The target is a DUF4375 domain-containing protein from the Flavobacteriaceae, and the sequence used here may represent a single domain of it. Its binding site combines helices bearing tyrosines and acidic residues with flanking loops, one of them rich in glycine.

Target sequence: MENLISKALKKEQNAIIEITKFPDGGAAGYYDLGYILTQIIYRIGENDFYKILKEIPKSERNGFEELIAVGLEYGDNDYNGEMDNKRIETEFPKLFEILNK

The binder is an antibody Fv with this starting sequence: VH: QVQLKESGPGLVAPSQSLSITCTVSGFSLTSYGVNWIRQPPGKGLEWLGMILASGITIYNSALKSRLSITKDNSKSQVFLKMNSLQTDDTARYYCARGGPTRKARNGFAYWGQGTLVTVSA VL: DIQMTQTTSSLSASLGDRVTISCRASHDVSKSLNWYQQKPDGTLKLLIYYGNNLYSGVPSRFSGSGSGTDYSLTISNLEQEDVATYFCQQSYSRTRTFGGGTKLEIK

Predicted complex (target, then binder):
């Protein structure tokens, strides 16, 4: 998992796709995986993540919207110890648009 | 404080549909998701599905073709619908909420009393 | 889906005993595992969340341990009020699954 996160922070497309594929024996559960994905999006920025997502074939984009949504709802991206309870439509409107095309 | 209460039909004929309402208080459905769990008499617990605060639904894989979970945030109500009932759907049906912190939210910290549904001709 | 197995369906122990209830997952659940108590009247309570965290209001004689696929609930200094059925449940996957339960009785 650490190697995938490091590659995703360097904007490597295959690492981002692989993070969405719930790995066997991984270090993070599904909801924690959503949190990791939103951390990556906040760190590299929505615009750069959008560019990567546009180059991913539409058939490989399944599961991104749900993972981002659970990460924004259940994660702690501002490090205050509470659930973020945010929505993809307001936090990442460009990602929401492309994932719902 | 945090409370959940199920209200269901009691007795249902086979092949009919089940509708159960979970009424919540002490928290907002825009802040917490709600889970549905059932327990047949004398048997174990089976998770049926959940509706997240966002409205996303996730279902038990074996039952998803027969299940629908919806909610009305303004009425503080969550609805479970299950189609094509059989006698082995006889169970006590519970709604439950996760804990208040990130680590505890994936545990079912608050439970309703459950409502018995009997599927019989 | 992830199967959760509690091999021991029932168990008898004496007051004051230390008992251990086992739970095995079909896949690594990375401590995303919870324990519940169901009293004979049907009342359910969360005891342990995320592998080893004691939930608020739960007596300290309860503890959780384990990692990967193998988890345990330990009750030290067993009391009469601990007569109940105990369930493990994983929250690692997208879906949730429970173990079959272990019924604890005092002999």
């Amino acid at each position: 998992m650490e190697n995938l996160i490091s590659k995703a922070l360097k904007k490597e497309q295959n690492a981002i796709i692989e993070i969405t594929k719930f790995p066997d024996g991984g270090a993070a559960g599904y909801y924690d995986l959503g949190y990791i994905l939103t951390q990556i999006i906040y760190r590299i920025g929505e615009n750069d993540f959008y560019k990567i997502l546009k180059e991913i074939p539409k058939s490989e984009r399944n599961g991104f919207e749900e993972l981002i949504a659970v990460g924004l709802e259940y994660g702690d991206n501002d490090y205050n110890g509470e659930m973020d309870n945010k929505r993809i439509e307001t936090e990442f409107p460009k990602l929401f648009e492309i994932l719902n095309k | 404080q945090v409370q959940l209460k199920e209200s269901g039909p009691g007795l249902v004929a086979p092949s009919q549909s089940l509708s159960i309402t979970c009424t919540v208080s002490g928290f907002s459905l825009t802040s917490y998701g709600v889970n549905w769990i059932r327990q047949p008499p004398g048997k174990g617990l089976e998770w049926l599905g959940m509706i997240l605060a966002s409205g996303i639904t996730i279902y038990n894989s074996a039952l998803k073709s027969r299940l629908s979970i919806t909610k009305d945030n303004s009425k503080s109500q969550v609805f479970l619908k299950m189609n094509s009932l059989q006698t082995d759907d006889t169970a006590r049906y519970y709604c439950a909420r996760g804990g208040p912190t990130r680590k505890a939210r994936n545990g079912f910290a608050y439970w309703g009393q459950g409502t018995l549904v009997t599927v019989s001709a | 889906d992830i199967q959760m197995t509690q091999t021991t369906s029932s168990l008898s122990a004496s007051l004051g005993d230390r008992v251990t209830i086992s739970c095995r997952a079909s896949h690594d659940v990375s401590k995303s595992l919870n324990w519940y108590q169901q009293k004979p009247d049907g009342t359910l309570k969360l005891l342990i969340y995320y592998g080893n965290n004691l939930y608020s209001g739960v007596p300290s004689r309860f503890s959780g341990s384990g990692s990967g696929t193998d988890y345990s609930l330990t009750i030290s200094n067993l009391e009469q009020e601990d007569v109940a059925t105990y369930f493990c449940q994983q929250s690692y996957s997208r879906t949730r699954t429970f173990g079959g339960g272990t019924k604890l009785e005092i002999k």

Binder residues are marked HC (heavy chain) or LC (light chain), and unmarked residues belong to the target. Numbering runs sequentially along each chain. Each mutant is made from, and compared with, the best design so far, called the reference. All structures and binding effects come from computation, not experiment.

## Mutant 1

In CDR-H3, mutating HC proline 100 to arginine and HC arginine 102 to isoleucine is predicted to be beneficial. HC Pro100 only grazes Met83, whereas HC Arg100 forms a salt bridge with Glu82. HC Arg102 lies against Tyr74 and Gly75; the isoleucine instead settles among Gly75, Asp76, Gly81, Glu82 and Met83, with a main-chain hydrogen bond to Gly81. HC Arg105 also gains a salt bridge to Asp32. Both charge pairing and closer packing may contribute, and this mutant becomes the reference.

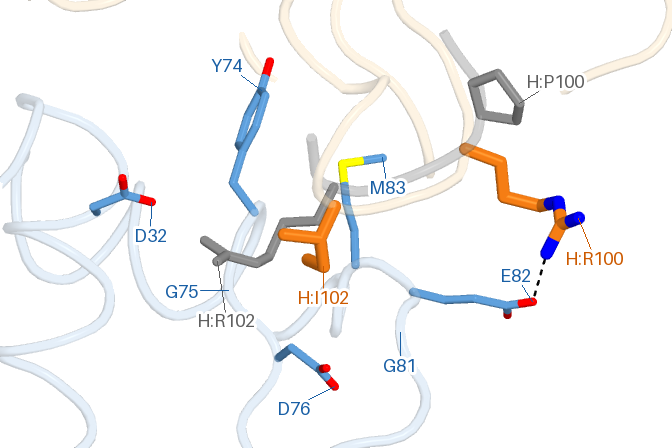
HC proline 100 to arginine and HC arginine 102 to isoleucine, with old side chains gray, new ones orange, and target residues including Gly81, Glu82 and Met83 blue. Here and below, any dashes link polar atoms that lie close in one sampled model; the text counts only contacts that most of the models share.

## Mutant 2

Changing HC serine 31 to asparagine in CDR-H1 and HC leucine 52 to proline in CDR-H2 makes predicted binding much weaker. In the reference, HC Ser31 hydrogen-bonds to Asn85, and HC Leu52 covers Val70, Glu73 and Tyr74 on a helix. The mutant cannot be placed reliably on the target. Proline may sacrifice that packing and distort the antibody loop.

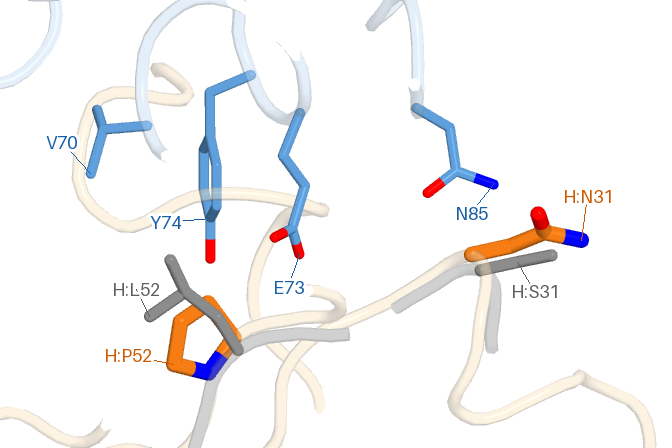
HC leucine 52 to proline and HC serine 31 to asparagine, overlaid on the reference pose beside Val70, Glu73, Tyr74 and Asn85.

## Mutant 3

LC serine 30 to methionine in CDR-L1, with LC arginine 94 to methionine in CDR-L3, is computed to be highly unfavorable. LC Ser30 merely brushes Ala27, but LC Arg94 rests on Tyr30, bonds through its backbone to Tyr31 and forms a salt bridge with Glu66. No dependable complex emerges. Methionine is long but uncharged, so loss of the salt bridge is a plausible cause.

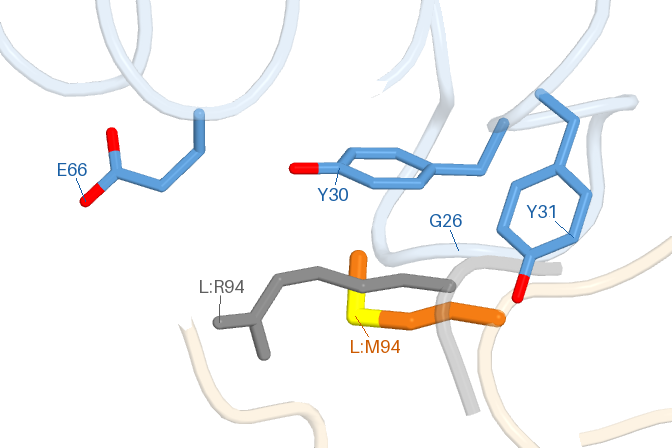
LC arginine 94 to methionine, with Tyr30, Tyr31 and Glu66.

## Mutant 4

This mutant combines HC leucine 52 to asparagine, HC serine 54 to glutamine, HC arginine 105 to isoleucine and LC tyrosine 92 to aspartate. The predicted effect is strongly negative, and the binding geometry is unresolved. In the reference, HC Leu52 and HC Ser54 engage the helix around Glu73, HC Arg105 pairs with Asp32, and LC Tyr92 hydrogen-bonds to the backbone of Gly26 and Ala28. Any of these could matter, and removing a positive charge while adding a negative one probably suits this acidic site poorly.

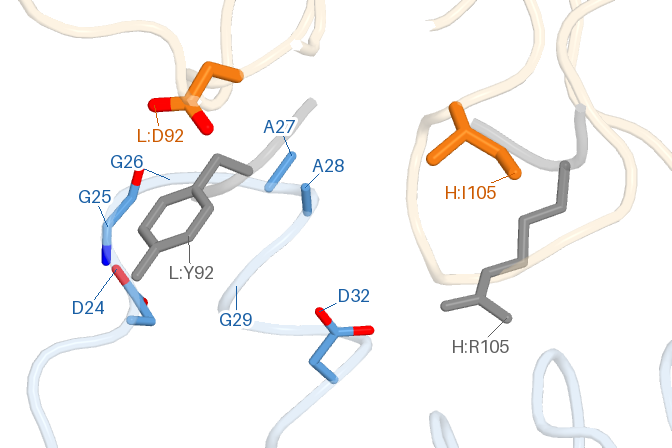
LC tyrosine 92 to aspartate and HC arginine 105 to isoleucine, with Asp24 through Gly29 and Asp32.

## Mutant 5

With LC serine 30 to aspartate and LC serine 93 to asparagine, the modelled interface deteriorates. Both serines make only glancing contacts. LC Asp30 finds no stable partner, and although LC Asn93 now leans on Asp24, neighboring LC Arg94 loses its backbone hydrogen bond to Tyr31. The new contact may come at the price of a shifted CDR-L3.

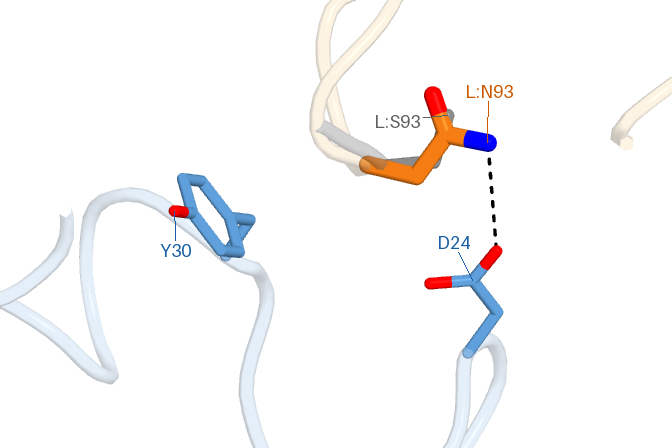
LC serine 93 to asparagine, beside Asp24 and Tyr30.

## Mutant 6

Mutating HC tyrosine 32 to phenylalanine and LC arginine 94 to lysine is predicted to be deleterious. Local contacts do not explain why: HC Phe32 still meets Met83, and LC Lys94 retains the arginine's partners, including Glu66. The visible loss lies elsewhere, in the salt bridge from HC Arg100 to Glu82, so the effect may be indirect.

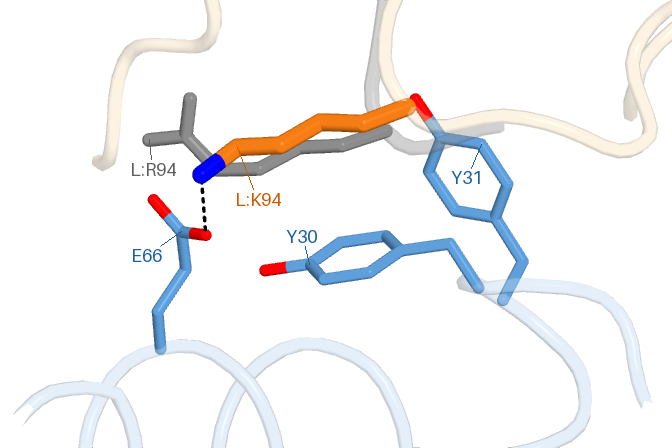
LC arginine 94 to lysine, with Tyr30, Tyr31 and Glu66.

## Mutant 7

For HC alanine 53 to serine together with LC tyrosine 92 to arginine, predicted binding is weaker. HC Ser53 keeps the backbone bond to Glu73 and adds hydrogen bonds to Glu73, Asn85 and Arg87, although HC Ser54 no longer rests against Arg87. LC Arg92 bonds to the backbone of Gly26 and Ala27, rather than Gly26 and Ala28. Extra hydrogen bonds do not guarantee improvement, and a flat ring may fit this glycine-rich loop better than a flexible chain.

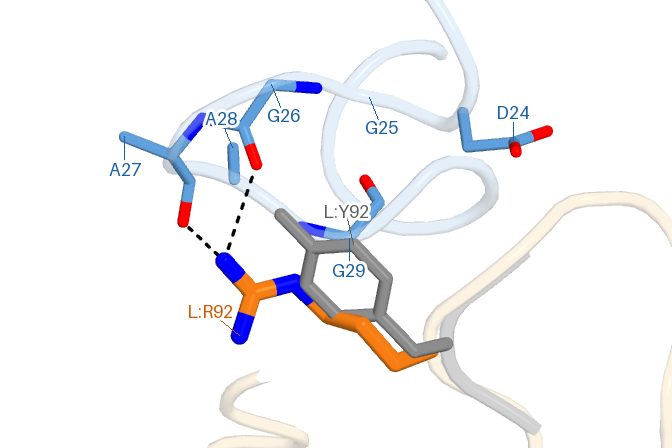
LC tyrosine 92 to arginine, beside the loop from Asp24 to Gly29.

## Mutant 8

The predicted effect of LC serine 91 to aspartate and LC tyrosine 92 to leucine is negative. LC residue 91 hardly reaches Tyr31 in either form. LC Leu92 contacts Gly25 and Gly29 and keeps the main-chain bond with Tyr30, but it has no hydroxyl, and the bonds to Gly26 and Ala28 disappear. That loss may account for part of the cost.

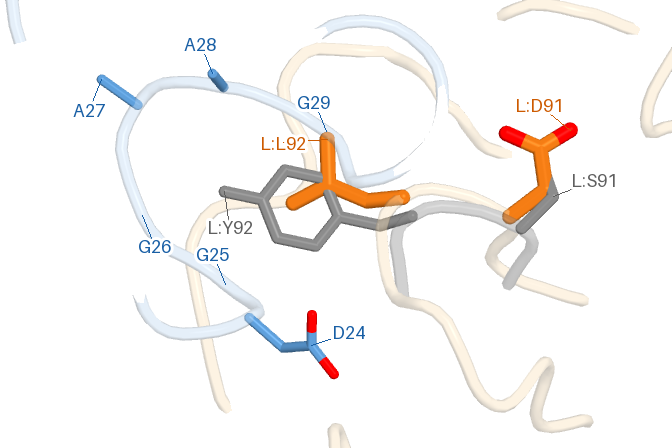
LC tyrosine 92 to leucine and LC serine 91 to aspartate, with Asp24 through Gly29.

## Mutant 9

HC serine 54 to threonine plus HC isoleucine 102 to threonine is computed to be unfavorable. HC Thr54 stays against Arg87 but loses the backbone bond to Glu73. HC Thr102 preserves the main-chain bond with Gly81 while giving up packing against Gly75, Gly81 and Met83. The smaller, more polar side chain seems to fill this loop less well, although either mutation could be responsible.

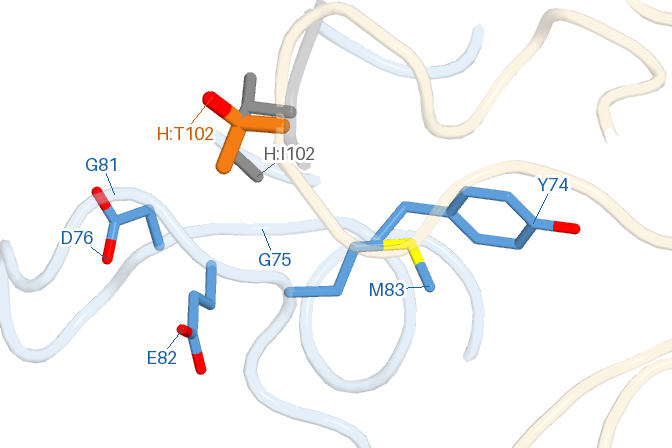
HC isoleucine 102 to threonine, among Gly75, Asp76, Gly81, Glu82 and Met83.

## Mutant 10

On mutating HC arginine 100 to methionine and LC arginine 94 to serine, the modelled interface deteriorates sharply. No reliable arrangement is found, and neither new residue could maintain the respective salt bridges to Glu82 and Glu66. Since the starting design docks without HC Arg100, suspicion falls more heavily on the loss of LC Arg94.

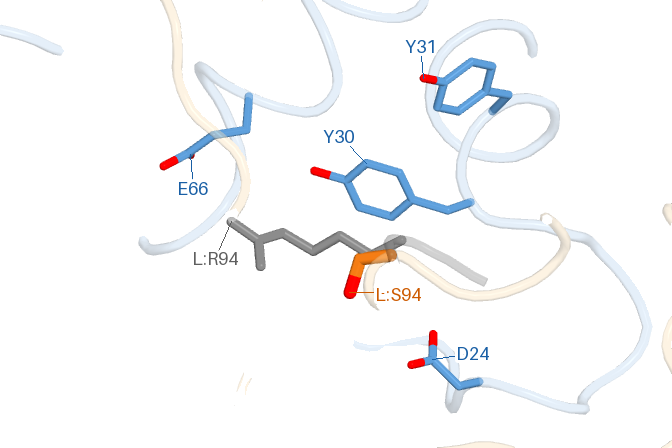
LC arginine 94 to serine, with Asp24, Tyr30, Tyr31 and Glu66.

## Mutant 11

Here the mutations are HC serine 31 to aspartate, HC tyrosine 32 to valine, HC isoleucine 56 to tyrosine and HC threonine 57 to histidine. Predicted binding is stronger. Where HC Ile56 touches Glu66, HC Tyr56 lies over Glu65 and Ala69 and hydrogen-bonds to Glu65. HC Asp31 maintains the bond to Asn85, HC Val32 gives up the contact with Met83, and HC His57 remains peripheral.

HC Arg100 exchanges its Glu82 salt bridge for a main-chain bond with Met83, so that ion pair appears dispensable. The new tyrosine, offering both a broad surface and a hydroxyl, is a plausible source of the gain but is not tested alone. All four mutations pass into the new reference.

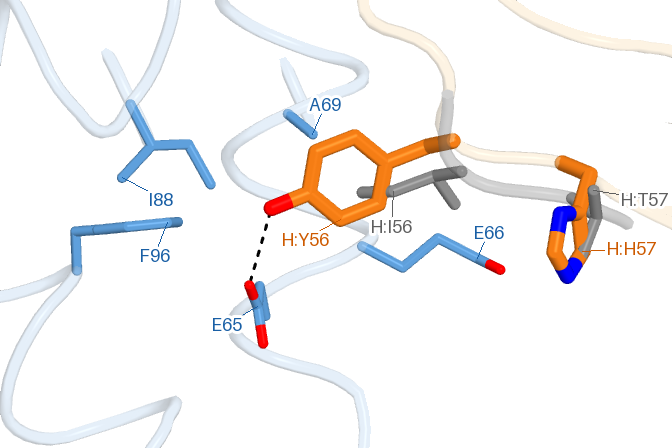
HC isoleucine 56 to tyrosine and HC threonine 57 to histidine, with Glu65, Glu66, Ala69 and Ile88.

## Mutant 12

Returning HC aspartate 31 to serine while changing HC alanine 53 to glycine has a negative predicted effect. HC Ser31 now lacks the hydrogen bond to Asn85, while HC Gly53 keeps the alanine's backbone bonds. Elsewhere HC Met50 loses contact with Tyr74, although HC Gly33 gains a bond to it and HC Arg105 reaches Tyr31. The lost contacts or glycine's greater flexibility could outweigh these gains.

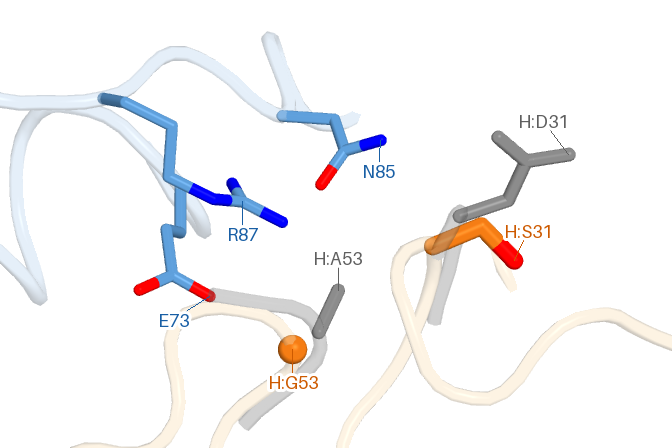
HC alanine 53 to glycine and HC aspartate 31 to serine, with Glu73, Asn85 and Arg87.

## Mutant 13

The combination of HC tyrosine 56 to isoleucine and LC tyrosine 92 to arginine is predicted to be deleterious. HC Ile56 still touches Glu65 but loses the hydrogen bond and the contact with Ala69. LC Arg92 again bonds to Ala27 in place of Ala28, and it no longer covers Gly25. Together with mutants 7 and 11, this suggests a preference for tyrosine at both positions, without separating their contributions.

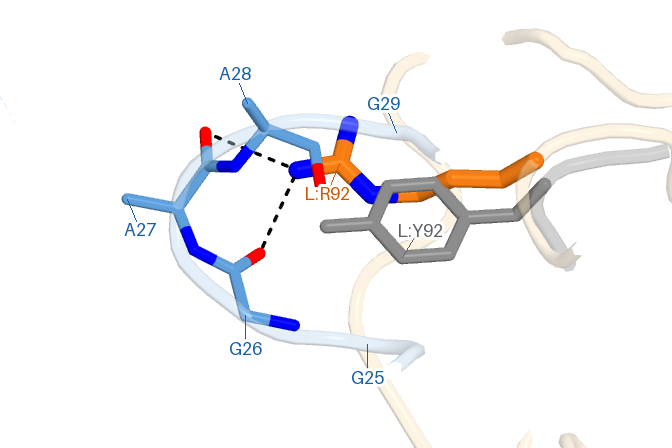
LC tyrosine 92 to arginine, alongside Gly25 through Gly29.

## Mutant 14

Within CDR-H2, HC serine 54 to glutamine and HC isoleucine 58 to tyrosine give weaker predicted binding. Locally both add interactions: HC Gln54 keeps the bonds to Glu73 and reaches the backbone of Ala69, while HC Tyr58 adds a hydrogen bond to the existing Glu66 contact. However, HC Met50 parts from Tyr74, HC Leu52 from Val70 and HC Ala53 from Arg87. The larger residues may displace their neighbors at a cost that new contacts do not repay.

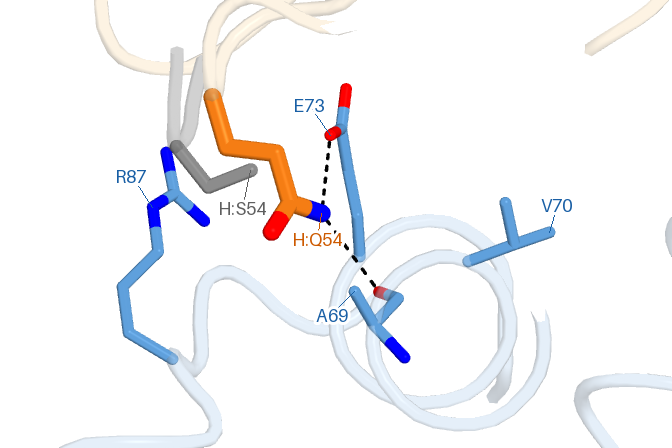
HC serine 54 to glutamine, with Ala69, Val70, Glu73 and Arg87.

## Mutant 15

HC arginine 100 to tyrosine, paired with LC serine 93 to phenylalanine, is computed to be very unfavorable. In the reference, HC Arg100 bonds to Met83 through its main chain, and LC Ser93 just skims Asp24, Tyr30 and Tyr31. These modest contacts do not explain so large an effect. There may be no room for a ring at one or both positions, but the mutant yields no trustworthy structure to confirm this.

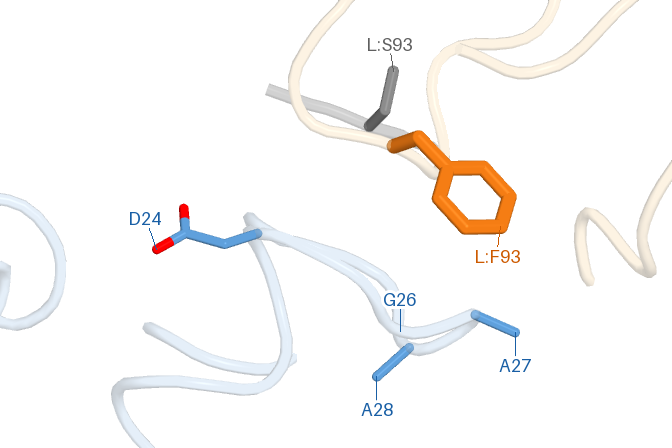
LC serine 93 to phenylalanine, with Asp24, Gly26, Ala27 and Ala28.

## Mutant 16

After mutation of HC leucine 52 to tyrosine and LC arginine 94 to tryptophan, predicted binding is far weaker. The new contacts cannot be assigned with confidence. Tyrosine may be too large for the leucine's place against Val70, Glu73 and Tyr74, and tryptophan cannot replace the salt bridge to Glu66.

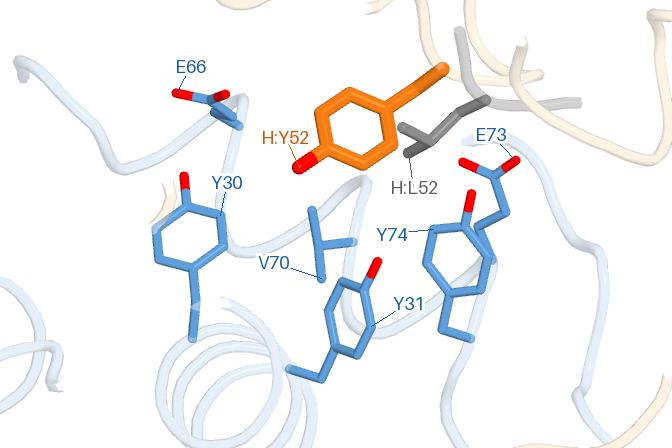
HC leucine 52 to tyrosine, with target residues including Val70, Glu73 and Tyr74.

## Mutant 17

Combining HC leucine 52 to tyrosine with HC arginine 105 to tyrosine is predicted to be severely deleterious. Again, no binding mode is well defined. HC Arg105 normally pairs with Asp32, bonds to the Tyr74 backbone and lies along Tyr74 and Met83, a role that a neutral ring is unlikely to fill. Because mutant 16 also carries HC Tyr52, however, that mutation alone might suffice.

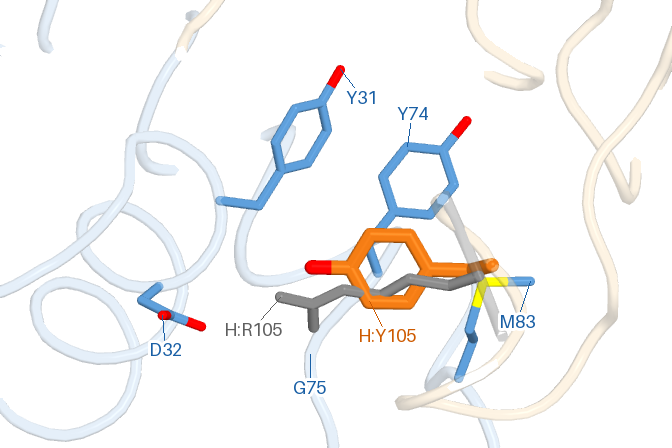
HC arginine 105 to tyrosine, with Tyr31, Asp32, Tyr74 and Met83.

## Mutant 18

With HC lysine 103 to leucine and HC asparagine 106 to leucine in CDR-H3, the modelled interface improves. HC residue 103 has no persistent target contact before or after. HC Asn106 scarcely meets Tyr31 and Tyr74, whereas HC Leu106 nestles against both, suggesting that these rings favor a nonpolar partner. HC Ile58 also reaches Tyr31, while HC Ile102 loses Met83. LC Asp1 gains a backbone bond to Asp24, though this brings like charges close. Both leucines are retained.

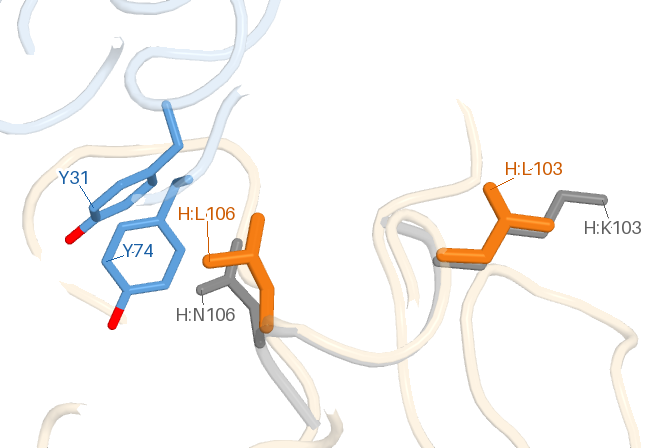
HC asparagine 106 to leucine and HC lysine 103 to leucine, with Tyr31 and Tyr74.

## The resulting design

Mutant 18, which inherits the mutations of mutants 1 and 11, is the best design overall. Its interface is modelled with confidence, and its predicted binding is much stronger than that of the starting design.

Final sequence: VH: QVQLKESGPGLVAPSQSLSITCTVSGFSLTDVGVNWIRQPPGKGLEWLGMILASGYHIYNSALKSRLSITKDNSKSQVFLKMNSLQTDDTARYYCARGGRTILARLGFAYWGQGTLVTVSA VL: DIQMTQTTSSLSASLGDRVTISCRASHDVSKSLNWYQQKPDGTLKLLIYYGNNLYSGVPSRFSGSGSGTDYSLTISNLEQEDVATYFCQQSYSRTRTFGGGTKLEIK

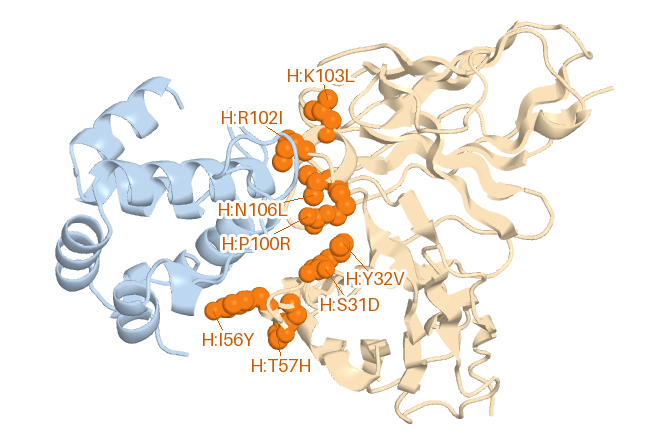
The final complex, with the target pale blue, the binder pale orange and side chains that differ from the start shown as orange spheres.

## What the target wants from a binder

Because mutations are always tested in combination, preferences at single positions remain inferences. Around Tyr31, Val70 and Tyr74, the predictions favor medium-sized aliphatic residues, namely HC Leu52 and HC Leu106, with HC Ile102 filling the adjacent loop at Gly81. They also favor positive partners for nearby carboxylates: LC Arg94 for Glu66 and HC Arg105 for Asp32.

Tyrosine is preferred where it can both pack and hydrogen-bond, as LC Tyr92 does on the glycine-rich loop and HC Tyr56 does at Glu65. Compact HC Ala53 and HC Ser54 suit Glu73 and Arg87, while HC Asp31 and the backbone of HC Arg100 hold Asn85 and Met83.

The predictions weigh most heavily against combinations that replace HC Leu52 or remove the charge at LC residue 94. They also discourage replacing LC Tyr92, enlarging LC Ser93 or HC Ser54, and adding hydrogen bonds at the expense of existing packing.